Researcher: The target is the nitrogen regulatory protein P-II from Chloroflexota: MKLIIAIVKDEDNDAVSTGLTELGFRVTFIASTGGFLRSGRSTLLIGVEDDQVETALLVIRENCIKAPQEKEKRATIFVLKVDQFTQL

The starting binder is a nanobody: EVQLVESGGGVVQPGGSLRLSCAASGFASGIGIVYWYRQAAGIERELIASISRGGNTRYVDSVKGRFTISRDNSENTMYLQMNSLRAEDTGLYYCATLVRRDRHFALVWGQGTLVTVSS

Structure prediction before any mutation:
Amino acid sequence: MKLIIAIVKDEDNDAVSTGLTELGFRVTFIASTGGFLRSGRSTLLIGVEDDQVETALLVIRENCIKAPQEKEKRATIFVLKVDQFTQL
Amino acid sequence: EVQLVESGGGVVQPGGSLRLSCAASGFASGIGIVYWYRQAAGIERELIASISRGGNTRYVDSVKGRFTISRDNSENTMYLQMNSLRAEDTGLYYCATLVRRDRHFALVWGQGTLVTVSS
């Protein structure tokens, strides 16, 4: 099992979340880091099976937009191995 | 066999309009989110618009207010209405969607339809 942490632009959040949930992924929104007069970022958590990581990453990539002259990366993504998972 | 076929491209003057169609076949349970991409010569294919299964739309800034994406789920057909066309809109236009292949999804798109905006 893997945990995907995706840090995307606030304006991409809804498209990324919708694209993932339409394919049956569960997405948890944690926070927005938006500031006054600056575009902010949204942090999404997606728990996925090992064989679904590539699908989830494809959806994230296709729903994050980069303007041709924008220097910032579209998103920052971490894929973490989950050693233990428990629901109570 | 799943297929997407784009149509409706052509030559048009600046300020003109075109309506592109994307016909889908071979999909057992209908189509999920649909993307429209544009590729100008020598440039990477760029996403310009999308529409979810539920009809939620998204546009890049360069086409917002000029292009309208829509879909007819009963016919598995998607449309891109392009108004107020500019020379920079010239390119090959593709529709695309995610297709389930076993436990994975892959992006599938067609051959594209050419739009030329010139005097």

With each chain numbered sequentially, how does the nanobody sit?

Modeller: Every structure and effect here is predicted, and none comes from a binding measurement. The nanobody covers a mostly helical surface. CDR1 meets target E22, E62 and N63, CDR2 reaches target D12, E22 and I65, and CDR3 lies across target L23, D51, T55 and L58. The framework adds contacts with target E62 and I65.

Researcher: What does the binder mutation R103M in CDR3 do?

Modeller: Predicted affinity falls sharply. R103 forms a salt bridge with target D51, and its backbone hydrogen-bonds to target Q52. With methionine, the binder cannot be placed reliably, plausibly because the charge pair is gone. The start remains the running best.

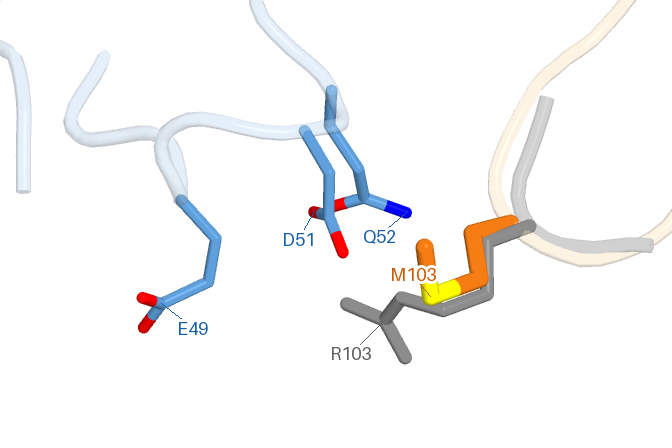
R103M beside target E49, D51 and Q52, with the old side chain gray, the new one orange and target residues blue. In every panel, a dashed line is a polar contact in that particular model; the discussion ignores those that don't recur across predictions.

Researcher: And its neighbour, H104N?

Modeller: Predicted binding is stronger, so this becomes the running best. Histidine rests against target D51 and hydrogen-bonds to its backbone. Asparagine gives up the packing, keeps that bond and adds one to target T55. Its compact amide seems to suit this polar spot.

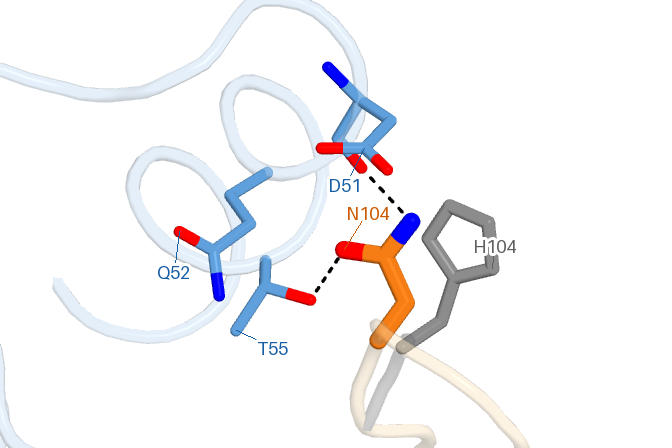
H104N with target D51, Q52 and T55.

Researcher: How does Y35R in CDR1 fare?

Modeller: Predicted binding is much weaker, and Y35 stays. The tyrosine lies against target E62 and N63 and hydrogen-bonds to N63. Arginine might seem a partner for the glutamate, but it yields no dependable pose, suggesting that opposite charge cannot replace the ring's fit.

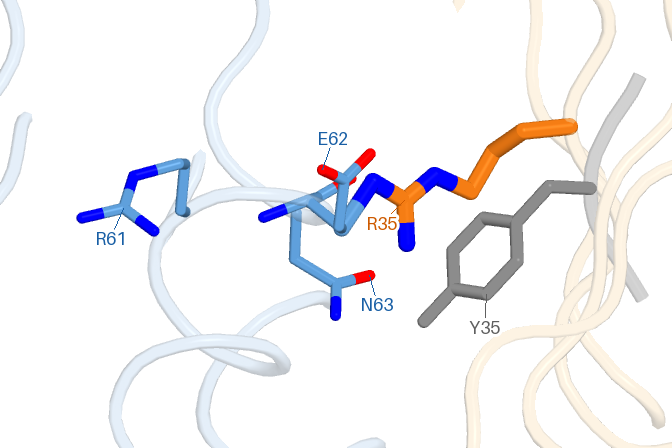
Y35R with target R61, E62 and N63.

Researcher: What about I33M, in the same loop?

Modeller: Predicted affinity rises, and M33 joins N104 in the running best. Isoleucine offers only a backbone hydrogen bond to target E22. Methionine retains it and also settles against target T18 and G19, probably because its longer, unbranched chain reaches the helix surface that glycine leaves open.

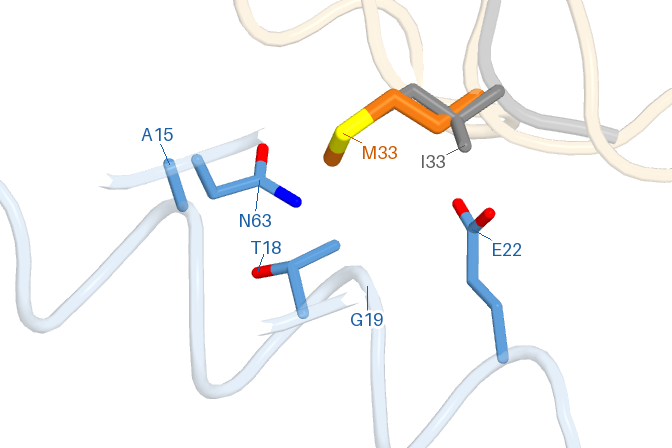
I33M with target A15, T18, G19, E22 and N63.

Researcher: What happens with Y35D?

Modeller: There is a large fall in predicted affinity, so tyrosine is kept. Where Y35 engages target E62 and N63, the aspartate variant has no trustworthy placement. A short acid may both fail to fill the space and repel E62.

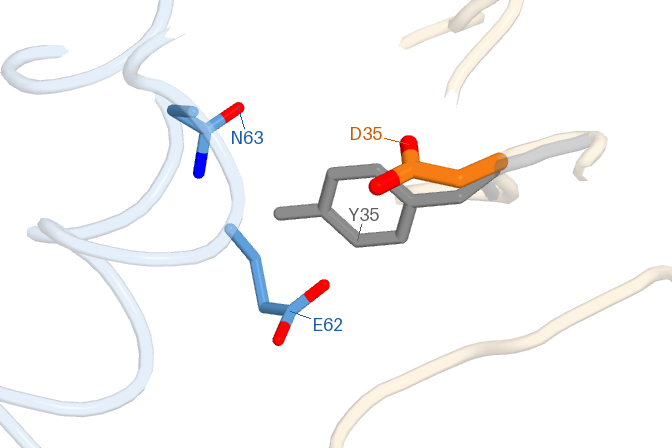
Y35D laid onto the earlier design's pose, with target E62 and N63.

Researcher: And the step M33S?

Modeller: It weakens predicted binding, and methionine stays. Serine keeps the backbone bond to target E22 and adds a side-chain hydrogen bond to it, but loses the packing against target T18 and G19. Covering that surface appears to be worth more than the polar contact.

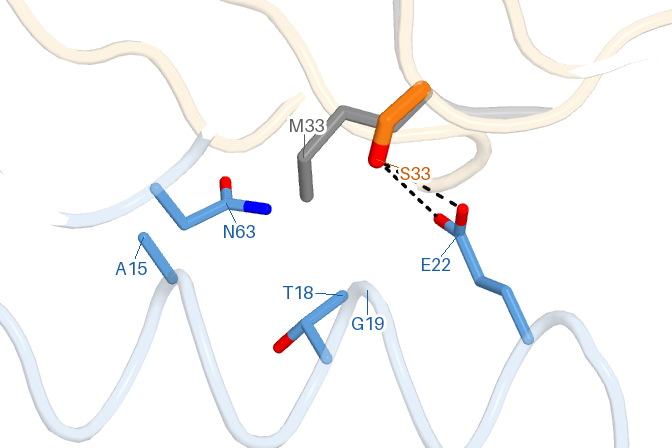
M33S with target A15, T18, G19, E22 and N63.

Researcher: What comes of R100Q in CDR3?

Modeller: Predicted affinity is about level, and the mutation is not carried forward. Neither arginine nor glutamine makes lasting contact with the target, which may be why removing this charge matters little.

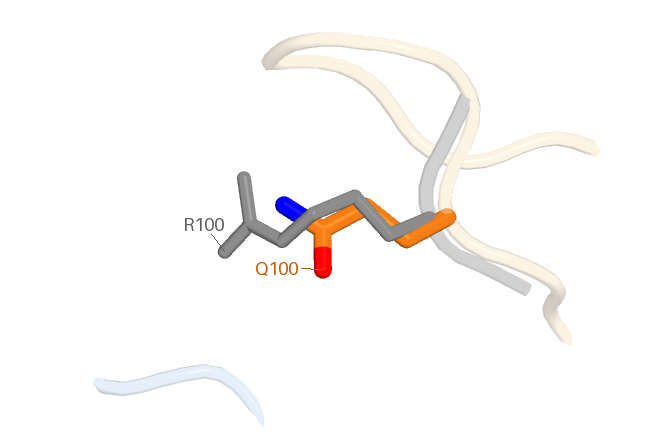
R100Q, with no target residue near enough to draw.

Researcher: How about R53A in CDR2?

Modeller: Predicted binding hardly changes, so the running best keeps R53. This position hydrogen-bonds to target E22 through its own backbone, which alanine can do too.

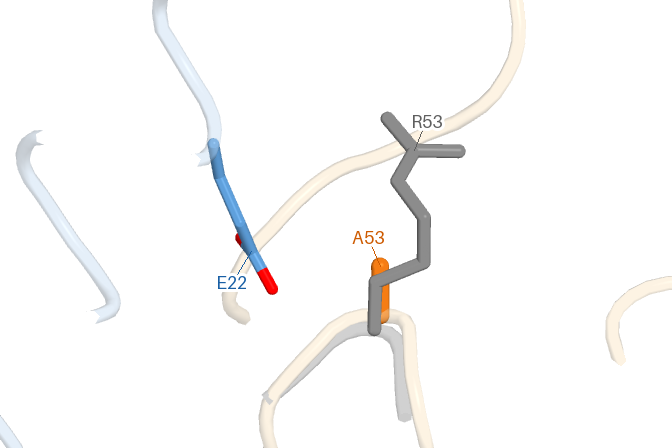
R53A with target E22.

Researcher: What does Y35M give?

Modeller: Far weaker predicted binding, and tyrosine again stays. No convincing pose emerges to replace its contacts with target E62 and N63. With basic, acidic and now hydrophobic replacements all faring badly, the likely need is the flat ring, its hydroxyl, or both.

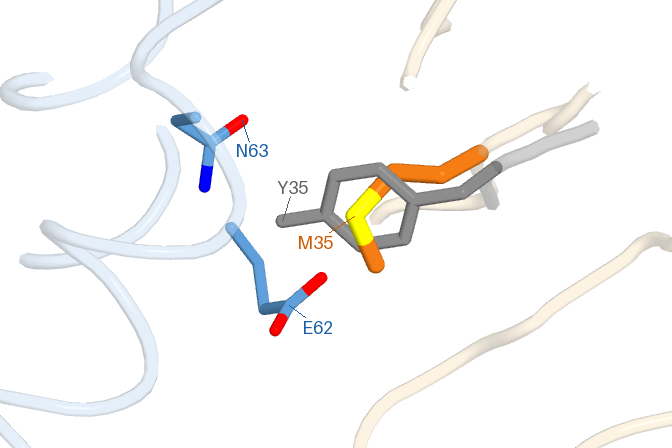
Y35M with target E62 and N63.

Researcher: And A106P in CDR3?

Modeller: Predicted affinity drops steeply, so alanine is retained. It only grazes target L58, and proline makes no persistent contact, but binder N104 loses its hydrogen bonds to target T55 and the D51 backbone. Proline restricts the backbone and lacks an amide hydrogen, so it probably reshapes the loop.

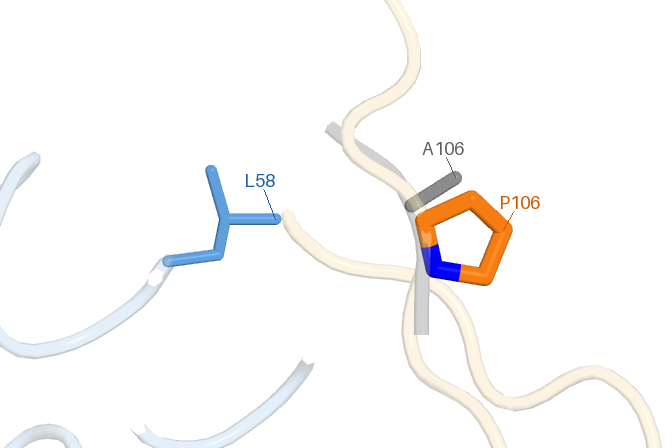
A106P with target L58.

Researcher: What is the effect of L98F, at the base of CDR3?

Modeller: Predicted binding strengthens, and the running best now carries M33, F98 and N104. Leucine touches only target L58, whereas phenylalanine spans target L23, L58 and V59. The larger ring seems to fill this hydrophobic patch more fully. Binder N104 also gains packing against target Q52.

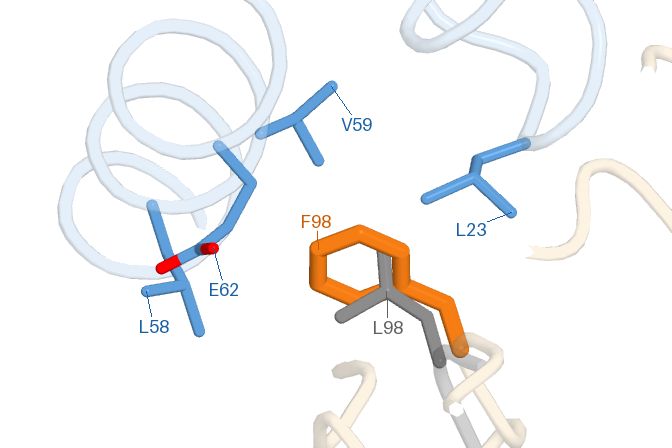
L98F with target L23, L58, V59 and E62.

Researcher: How does D102G, further along that loop, compare?

Modeller: Predicted affinity is essentially unchanged, and D102 stays. Neither residue holds a contact with the target, and glycine's added flexibility brings no evident gain or cost.

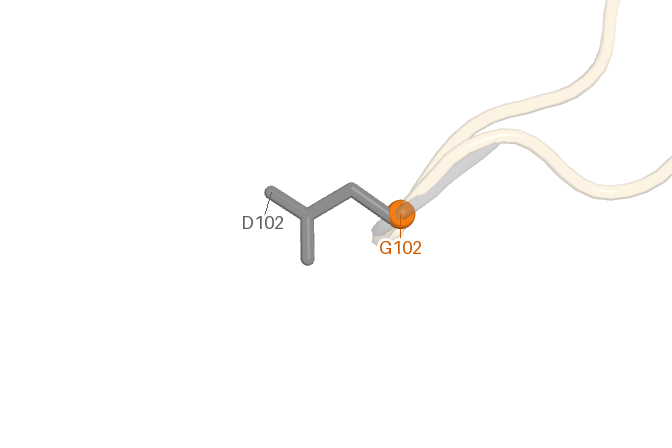
D102G, with no target residue near enough to draw.

Researcher: What about F98Y?

Modeller: Predicted affinity falls, so phenylalanine remains. Tyrosine still meets target L23, L58 and V59, but binder M33 loses touch with target G19, and binder N104 with target Q52. Accommodating a hydroxyl among nonpolar side chains may shift the binder.

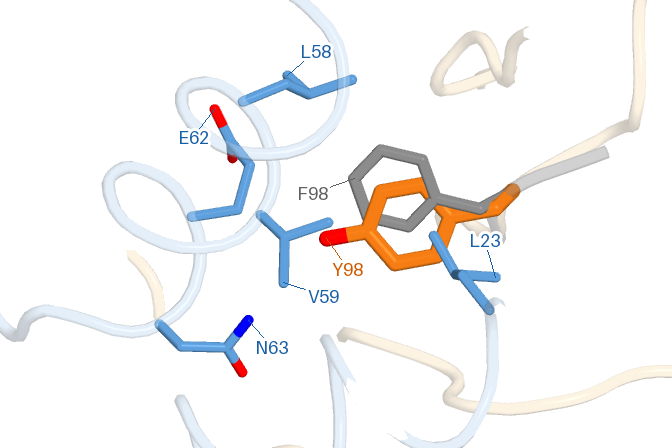
F98Y with target L23, L58, V59, E62 and N63.

Researcher: And the CDR3 mutation F105M?

Modeller: Predicted binding is weaker, and F105 is kept. Both residues lie against target L23 and T55. Methionine regains a backbone hydrogen bond to T55, present at the start but absent in the running best, while binder N104 loses its packing against target Q52. The rigid ring may brace the loop better.

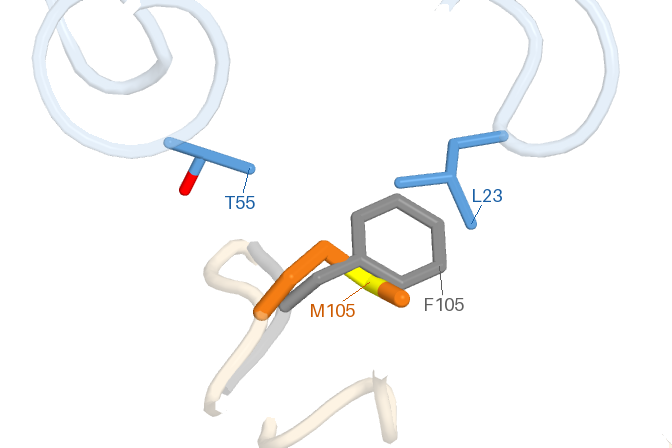
F105M with target L23 and T55.

Researcher: Where does L107F, also in CDR3, leave things?

Modeller: Predicted affinity is much the same, so leucine stays. Either side chain rests against target E62, and the ring finds no additional partner.

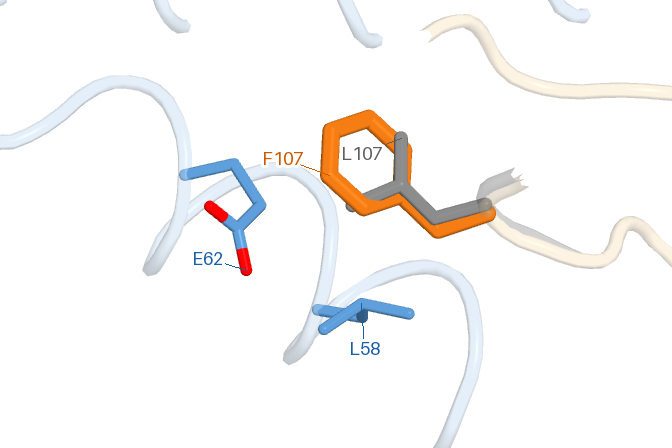
L107F with target L58 and E62.

Researcher: What does the step R53K do?

Modeller: It leaves predicted binding about where it is and is not adopted. Lysine preserves the backbone hydrogen bond to target E22, as alanine does, again suggesting that the side chain matters little.

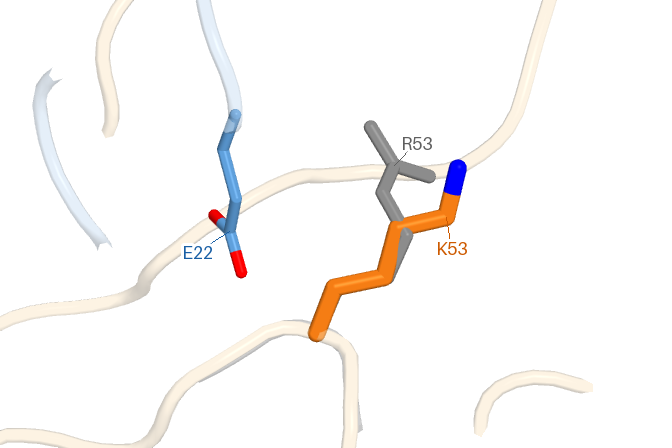
R53K with target E22.

Researcher: And R58G in CDR2?

Modeller: Predicted affinity falls a long way, so arginine stays. Binder R58 forms a salt bridge with target D12, hydrogen-bonds to the backbones of target E11 and N63, and lies against target D12, A15 and I65. Glycine keeps none of this. Binder M33 also trades target G19 for A15, suggesting that the binder shifts without this anchor.

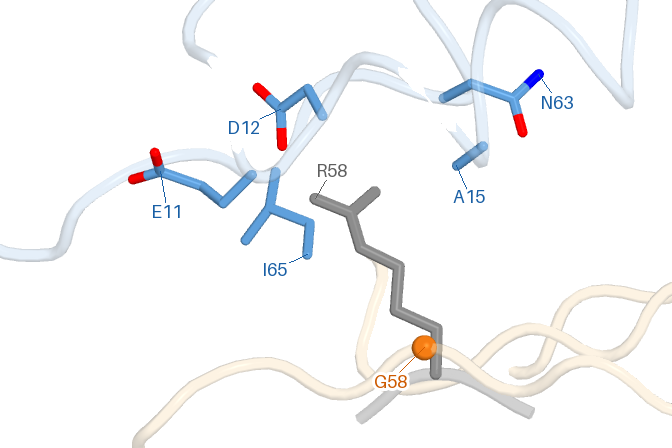
R58G with target E11, D12, A15, N63 and I65.

Researcher: Which design is best overall?

Modeller: The one combining I33M, L98F and H104N: EVQLVESGGGVVQPGGSLRLSCAASGFASGIGMVYWYRQAAGIERELIASISRGGNTRYVDSVKGRFTISRDNSENTMYLQMNSLRAEDTGLYYCATFVRRDRNFALVWGQGTLVTVSS

Its predicted binding is far stronger than that of the start, and its interface is modelled with confidence. On the framework side, Y37 hydrogen-bonds to target E62, V60 touches target I65, and E44 forms a salt bridge with target K66, though no step tests these positions.

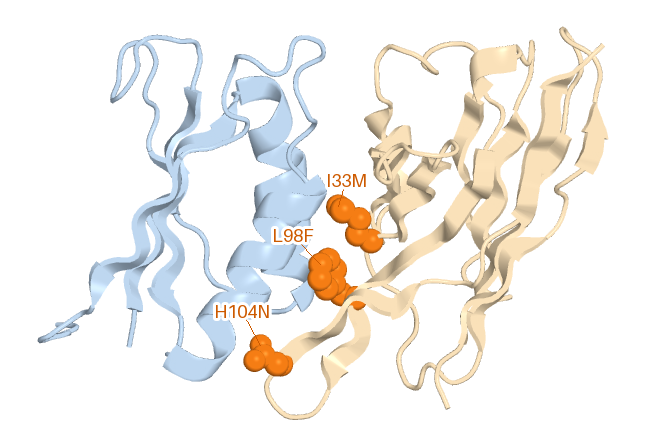
The whole final complex, with the target pale blue, the binder pale orange and side chains that differ from the start as orange spheres.

Researcher: So what does this target want from a binder?

Modeller: The predictions favor hydrophobic packing flanked by polar anchors. On the binder, that means phenylalanine at 98 for target L23, L58 and V59, another at 105 for target L23 and T55, and methionine at 33 to reach target T18 and G19. The favored anchors are arginines at 58 and 103, facing target D12 and D51, tyrosine at 35 against target E62 and N63, and a small amide at 104 linking target D51 and T55.

Binder positions 53, 100, 102 and 107 tolerate the replacements tried. The predictions argue most strongly against replacing Y35, removing either anchoring arginine or putting proline at 106. They also disfavor a small polar residue at 33, a hydroxyl on the ring at 98, and a flexible chain in place of the ring at 105.